Biochemist: How does a nanobody grip a surface of strands where charged and polar side chains sit among hydrophobic ones? The target is a pilin from Vibrionaceae: MNEWKKGLVLFSAMLSPLAMADWQVDVNFEIDRAGKHQRAQSSVSLIPGEETILFENSQQHGVLIGKAELLEVTADEVKISLLIQEQCSDGKWRTIMSPVVQAGLNAPTSIECANTQRDELASLKVEITSV

The starting nanobody is: QVQLQESGGGLVQAGGSLRLSCAASGSVSGIIVMGWYRQAPGKQRELVAHSTSGLKTGYADSVKGRFTISRDNAKNTVYLQMNSLKPEDTAVYYCNADINRGFAPPEPYWGQGTQVTVSS

A model of the two together, with the target as the first chain:
Amino acid sequence: MNEWKKGLVLFSAMLSPLAMADWQVDVNFEIDRAGKHQRAQSSVSLIPGEETILFENSQQHGVLIGKAELLEVTADEVKISLLIQEQCSDGKWRTIMSPVVQAGLNAPTSIECANTQRDELASLKVEITSV
Amino acid sequence: QVQLQESGGGLVQAGGSLRLSCAASGSVSGIIVMGWYRQAPGKQRELVAHSTSGLKTGYADSVKGRFTISRDNAKNTVYLQMNSLKPEDTAVYYCNADINRGFAPPEPYWGQGTQVTVSS
Repeated sequence: MNEWKKGLVLFSAMLSPLAMADWQVDVNFEIDRAGKHQRAQSSVSLIPGEETILFENSQQHGVLIGKAELLEVTADEVKISLLIQEQCSDGKWRTIMSPVVQAGLNAPTSIECANTQRDELASLKVEITSV
Repeated sequence: QVQLQESGGGLVQAGGSLRLSCAASGSVSGIIVMGWYRQAPGKQRELVAHSTSGLKTGYADSVKGRFTISRDNAKNTVYLQMNSLKPEDTAVYYCNADINRGFAPPEPYWGQGTQVTVSS
């Protein structure tokens, strides 16, 4: 039902999808650990209910992967699940952060997470826009 | 289960070249990263090179400019072209593939390893 994702508007069935809306997410991820700073930035389109790779940043010691899934969309808010994962130099993976964010459209949201055992401070900034 | 089949190791003189290949089979849906690690006797396993499903690549500093990783997503196969080999490159080289598991960490799979020996 609810076919805001369709590329064509079907006039007779449809008051429901008058135009296909795309959601675009802009993310900025930063992590500081022991004086080293890493960043990842991305701007990608989301499809509700589908996991989308935000970024795959390859580094000399591993991969930093960001993922998102748009869980709910209302007229003025979205609920988005975010995941930042890292492959370490030994090949093992860990999750740096996995927030679920409910945010307004065109409203930047910032999440910070500290891991004192790893001397880490991570920051994820996200903004969702309709296009 | 993912099985990784490595080939291309061997003995080579310093300055020479080798090309490693690794094909993944089995439950290969969702492989997000493939790569090569190496382990010399008495040392920890270390990353050599990796390639993401989006074909982004990364290299250890010790191999940059000499090694090239490439990936064929249709064949679930990764290659490592090793040029200008040095005795320090002597190690067992392991293929790695990581399976995406949504919000769980990706699950790593490893090959059995192939020996590369570089004589001076």

Structural biologist: It has to combine hydrogen bonding with packing. Every structure and binding outcome here is a computed prediction, not a measurement. Numbering runs sequentially along each chain, without an antibody scheme. Mutated residues are the binder's, and the partners they touch are the target's.

Biochemist: In CDR3, N100 hydrogen-bonds to E51 and K67, while F103 packs against S81, L82 and L83. What does N100Y/F103I do?

Structural biologist: Predicted affinity decreases sharply. The mutant cannot be placed reliably on the target, so there are no contacts to interpret, and neither mutation can be singled out.

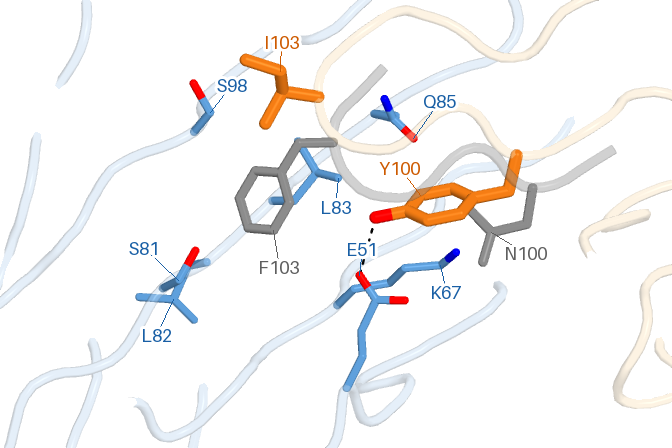
N100Y/F103I near target E51, K67 and L83, with old side chains gray, new ones orange and target residues blue. Each close-up shows one of several predicted models, with close polar atoms joined by dashes; the description keeps to bonds found in a majority of the models.

Biochemist: P106, also in CDR3, rests on W93. What about P106Y?

Structural biologist: The modelled interface deteriorates. Tyrosine touches K67, Q85 and W93 and hydrogen-bonds to Q85, but binder A104 loses its backbone bond to Q85. The larger ring may displace the loop.

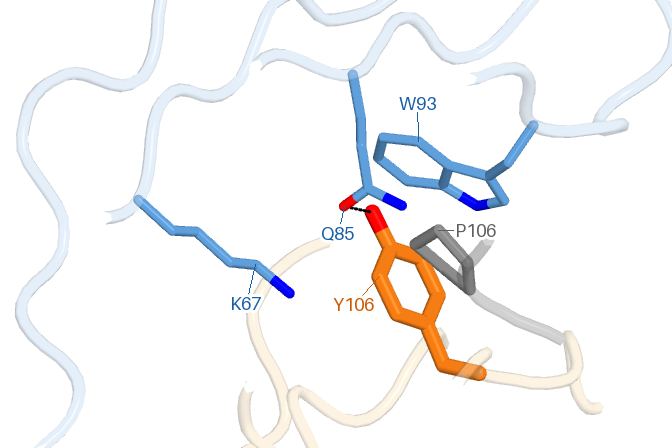
P106Y with target K67, Q85 and W93.

Biochemist: And N100T alone, at the link to E51 and K67?

Structural biologist: It is a poorer predicted binder. Threonine keeps the K67 bond but loses E51. Asparagine's amide both donates and accepts hydrogen bonds, and probably spans the opposite charges better.

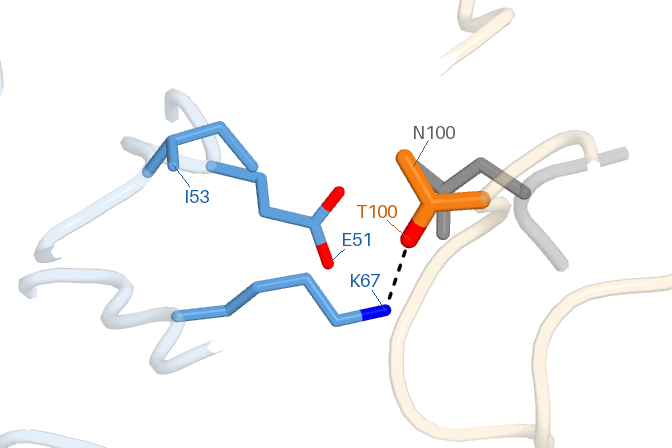
N100T with target E51, I53 and K67.

Biochemist: D98 in CDR3 hydrogen-bonds to Q87 and W93 and packs on the latter. How does D98F fare?

Structural biologist: Predicted affinity is essentially unchanged. Phenylalanine packs on both residues without the hydrogen bonds. Added packing, or removal of the charge, may offset their loss.

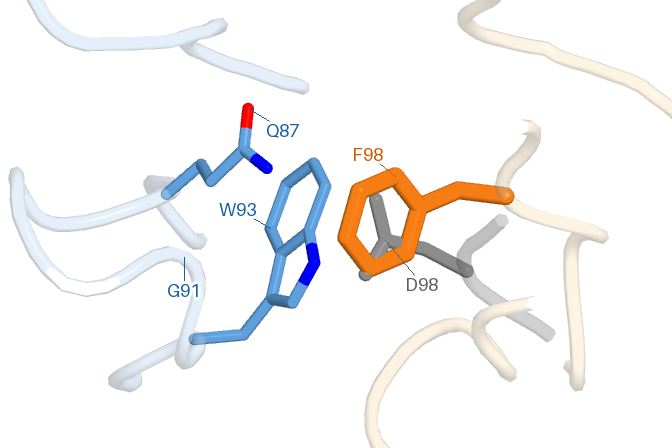
D98F with target Q87, G91 and W93.

Biochemist: V33 in CDR1 touches V63 and W93, and the backbone of G102 in CDR3 bonds to K67. What of V33F/G102Y?

Structural biologist: The modelled interface holds steady. F33 trades W93 for Q87, while Y102 packs on E51 and E69 and hydrogen-bonds to E69. Binder I32 leaves I65, so gains and losses may cancel. The starting design remains the current lead.

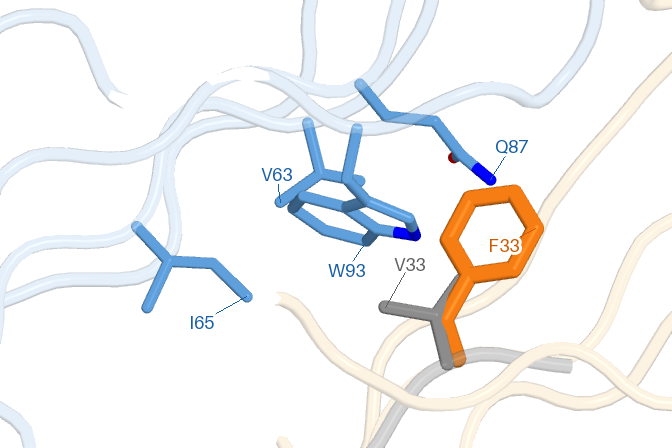
V33F with target V63, Q87 and W93.

Biochemist: What if D98S changes that partner of Q87 and W93?

Structural biologist: Predicted affinity increases, making this the current lead. Serine keeps both hydrogen bonds and the packing. Binder I32 now reaches W93, and binder N96 replaces Y37 in bonding to Q87. A small hydroxyl probably provides the same bonds without the cost of burying a carboxylate.

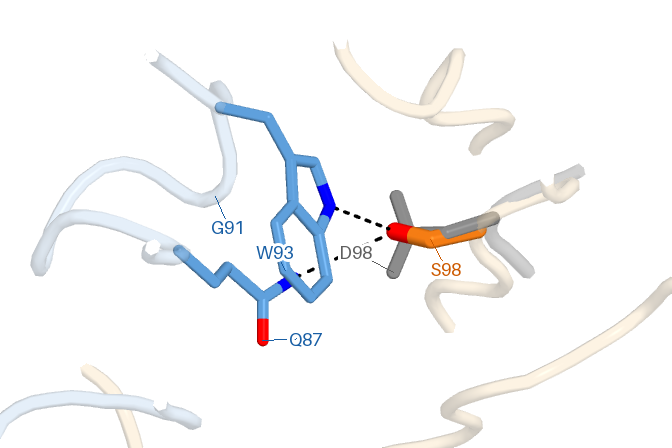
D98S with target Q87, G91 and W93.

Biochemist: T52 in CDR2 hydrogen-bonds to E56 and packs on it and V63. What happens with T52R?

Structural biologist: The modelled interface deteriorates. Arginine bonds to the backbone of E56 and adds packing on S58, but binder G54 and K56 lose their backbone bonds to that strand. Its long chain may unsettle CDR2.

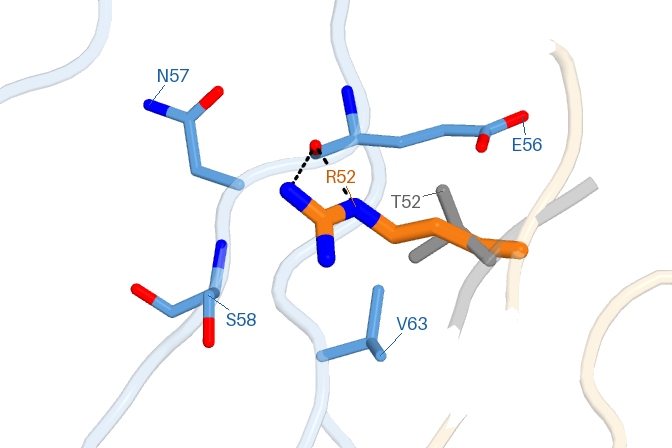
T52R with target E56, S58 and V63.

Biochemist: In the current lead, F103 packs on S81. And F103T?

Structural biologist: Predicted affinity stays about level. Threonine only grazes L83, Q85 and T95, and several hydrogen bonds elsewhere disappear. The contacts don't explain this tolerance, but the ring seems dispensable.

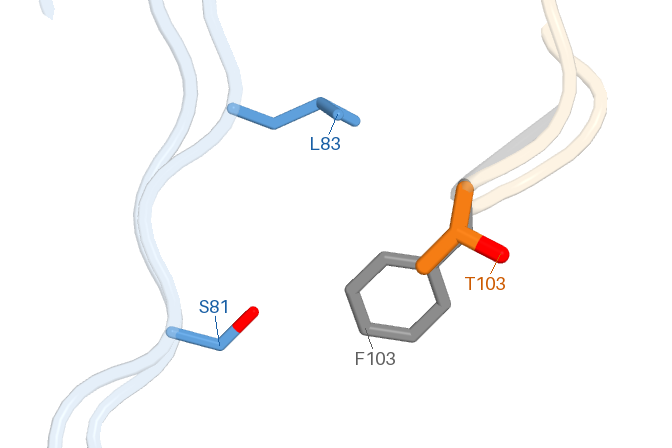
F103T with target S81 and L83.

Biochemist: The backbone of G54 in CDR2 bonds to E56, and P106 now lies against Q85 and W93. How about G54L/P106K?

Structural biologist: It is a much poorer predicted binder. L54 keeps its bond and packs on E56. K106 bonds to Q85 and touches W93, but brings positive charge close to K67. Repulsion is a plausible cause, though the pair leaves that unproven.

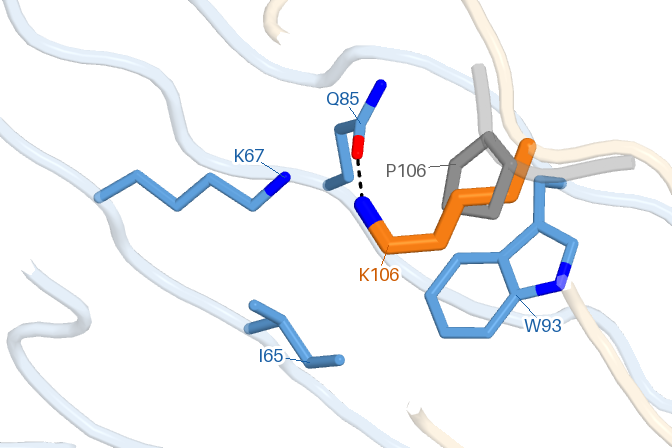
P106K with target K67, Q85 and W93.

Biochemist: T52Y/P106L alters the contacts with E56 and V63, and with Q85 and W93. What follows?

Structural biologist: There is little change in predicted affinity. Y52 lies along E56 to S58 and V63, while L106 touches I65, K67 and W93 and bonds to Q85 through its backbone. Broader packing may compensate for hydrogen bonds lost at E56.

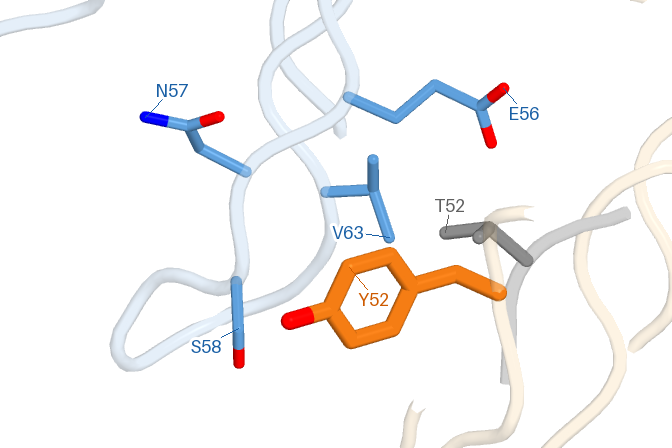
T52Y with target E56, N57, S58 and V63.

Biochemist: And V33S/P106L, where both original residues touch W93 and valine also meets V63?

Structural biologist: Predicted affinity decreases. S33 bonds to Q87 but gives up both packing contacts, and binder I32 also leaves W93. L106 retains W93 and a backbone bond to Q85. Lost hydrophobic contact may be responsible, although neither mutation is tested alone.

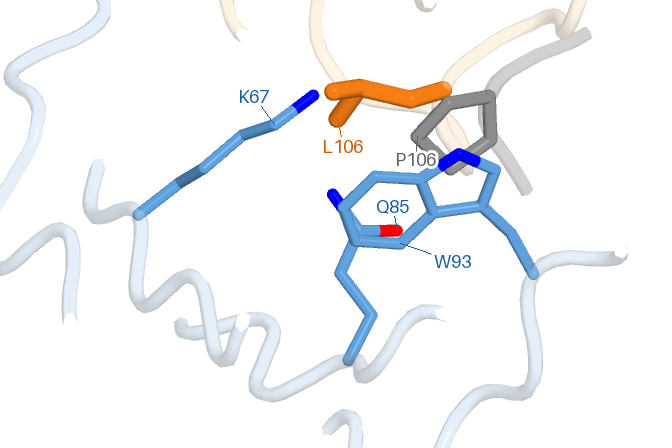
P106L with target K67, Q85 and W93.

Biochemist: K56 in CDR2 bonds through its backbone to S58, and P105 in CDR3 touches W93. What does K56Q/P105L give?

Structural biologist: The modelled interface improves, and this mutant becomes the current lead. Q56 preserves the backbone bond, L105 extends to R94 as well as W93, and binder F103 and W110 gain packing. Leucine's reach may help, as may removing lysine's charge; the credit is shared.

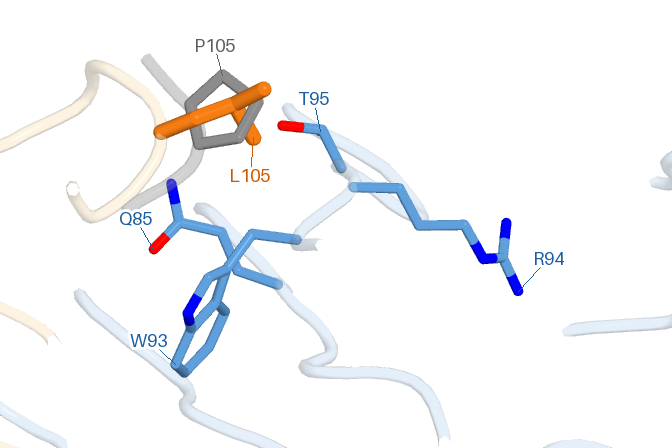
P105L with target Q85, W93, R94 and T95.

Biochemist: N100 still connects E51 and K67. What about N100A?

Structural biologist: This mutant is a poorer predicted binder. Alanine hardly reaches K67, and its methyl group can make neither hydrogen bond, which likely accounts for the decline.

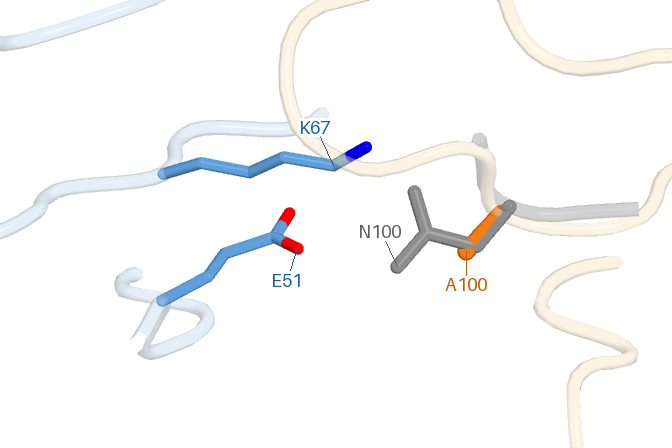
N100A with target E51 and K67.

Biochemist: P108 in CDR3 just brushes G91 and W93. How does P108I compare?

Structural biologist: The modelled interface is about as good as before. Isoleucine packs on K92 and W93, but binder P106 and W110 lose contacts, so packing seems merely redistributed.

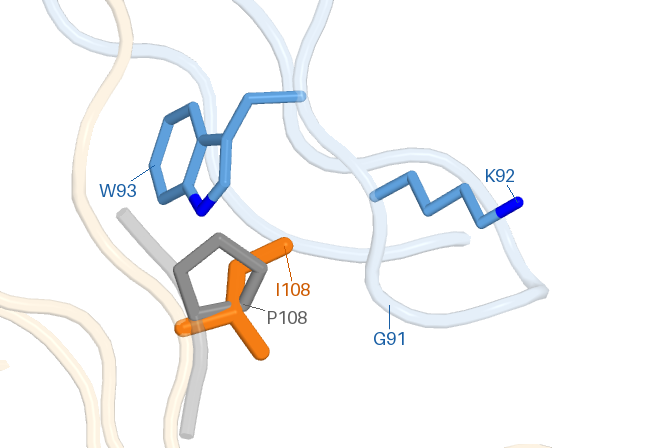
P108I with target G91, K92 and W93.

Biochemist: H50 in CDR2 packs on S58, G62 and V63 and bonds to the Q59 backbone, while T52 bonds to E56. And H50V/T52R?

Structural biologist: Predicted affinity decreases. V50 retains only V63. R52 forms a salt bridge with E56, but binder S53 and G54 lose their bonds to it. One ion pair apparently cannot make up for the combined losses.

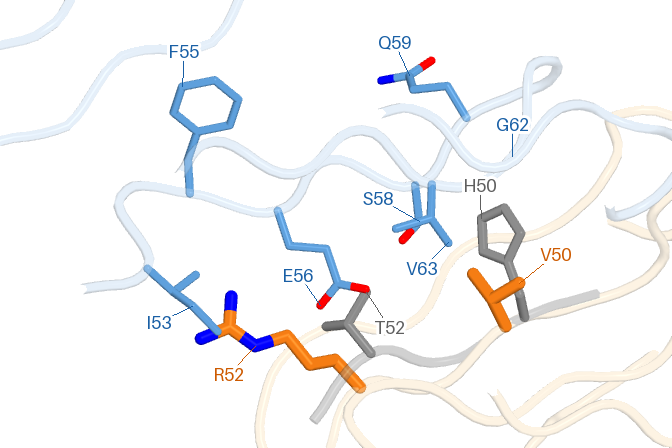
H50V/T52R with target E56, S58, Q59, G62 and V63.

Biochemist: I32 in CDR1 packs on W93, and G54 has its backbone bond to E56. What of I32P/G54S?

Structural biologist: Predicted affinity hardly moves. P32 packs on I65 instead, and S54 makes only faint contact with E56. New hydrogen bonds from binder H50 and Q56 may balance the losses.

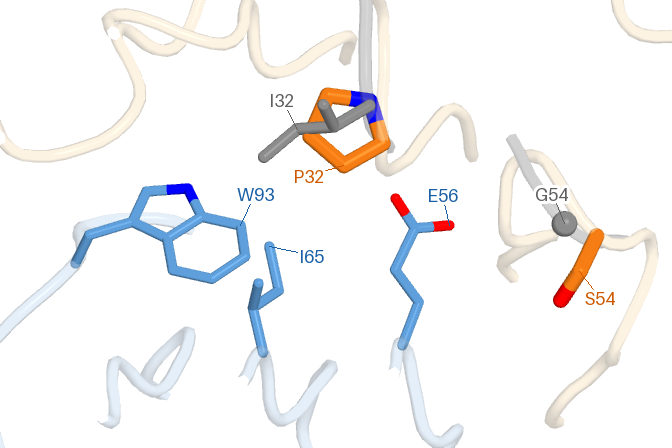
I32P/G54S with target E56, I65 and W93.

Biochemist: F103 now covers K67 to E69 and S81 to L83. What happens with F103M?

Structural biologist: It is a better predicted binder and takes over as the current lead. Methionine keeps all those contacts and adds E51. Its flexible chain may fit across the strands more closely than a rigid ring or a short threonine.

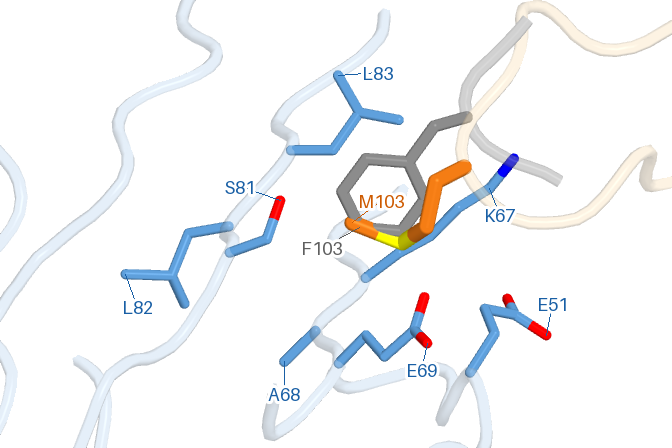
F103M with target E51, K67 to E69 and S81 to L83.

Biochemist: How does N100R affect the hydrogen bonds to E51 and K67?

Structural biologist: The modelled interface deteriorates. Arginine gains a salt bridge to E51, bonds to its backbone and packs on I53, but loses K67. Like threonine and alanine, it fails to hold both partners, which is the likely drawback.

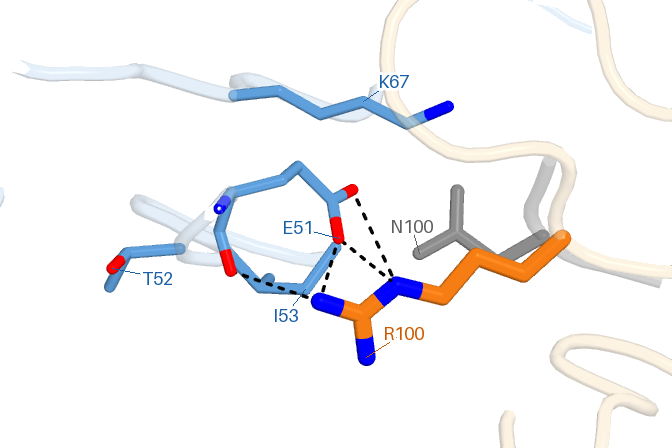
N100R with target E51, I53 and K67.

Biochemist: Which design is best overall?

Structural biologist: K56Q/D98S/F103M/P105L, a far better predicted binder than the start, with a confidently modelled interface. Its sequence is: QVQLQESGGGLVQAGGSLRLSCAASGSVSGIIVMGWYRQAPGKQRELVAHSTSGLQTGYADSVKGRFTISRDNAKNTVYLQMNSLKPEDTAVYYCNASINRGMALPEPYWGQGTQVTVSS

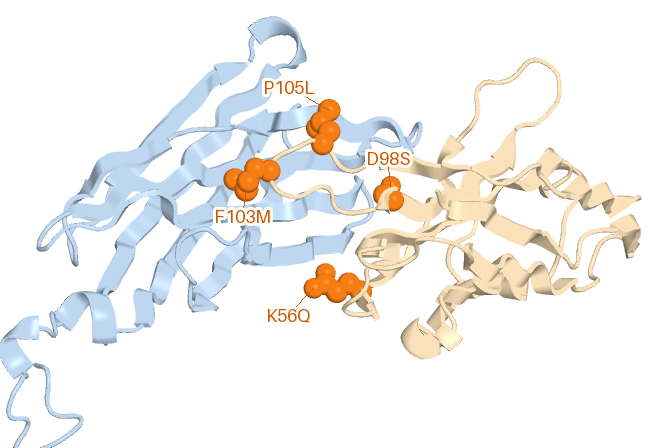
The final complex, with the target pale blue, the binder pale orange and side chains that differ from the start as orange spheres.

Biochemist: So what does this target want?

Structural biologist: The predictions favor hydrophobic packing around target W93, supplied by binder I32, V33, L105 and P106, with a small, neutral hydroxyl at 98 bonding to Q87 and W93. They favor asparagine at binder 100 to span E51 and K67, and flexible methionine at 103 across the strands. In CDR2, H50, S53 and several backbone groups hold the target's E56 to S58 stretch through hydrogen bonds.

They disfavor arginine at binder 52 or 100, even with a salt bridge, shortening N100, and tyrosine at 106. Lysine at 106, serine at 33 and valine at 50 are also suspect, though each appears only with another mutation. Extra contacts seem to help little when they cost neighboring bonds.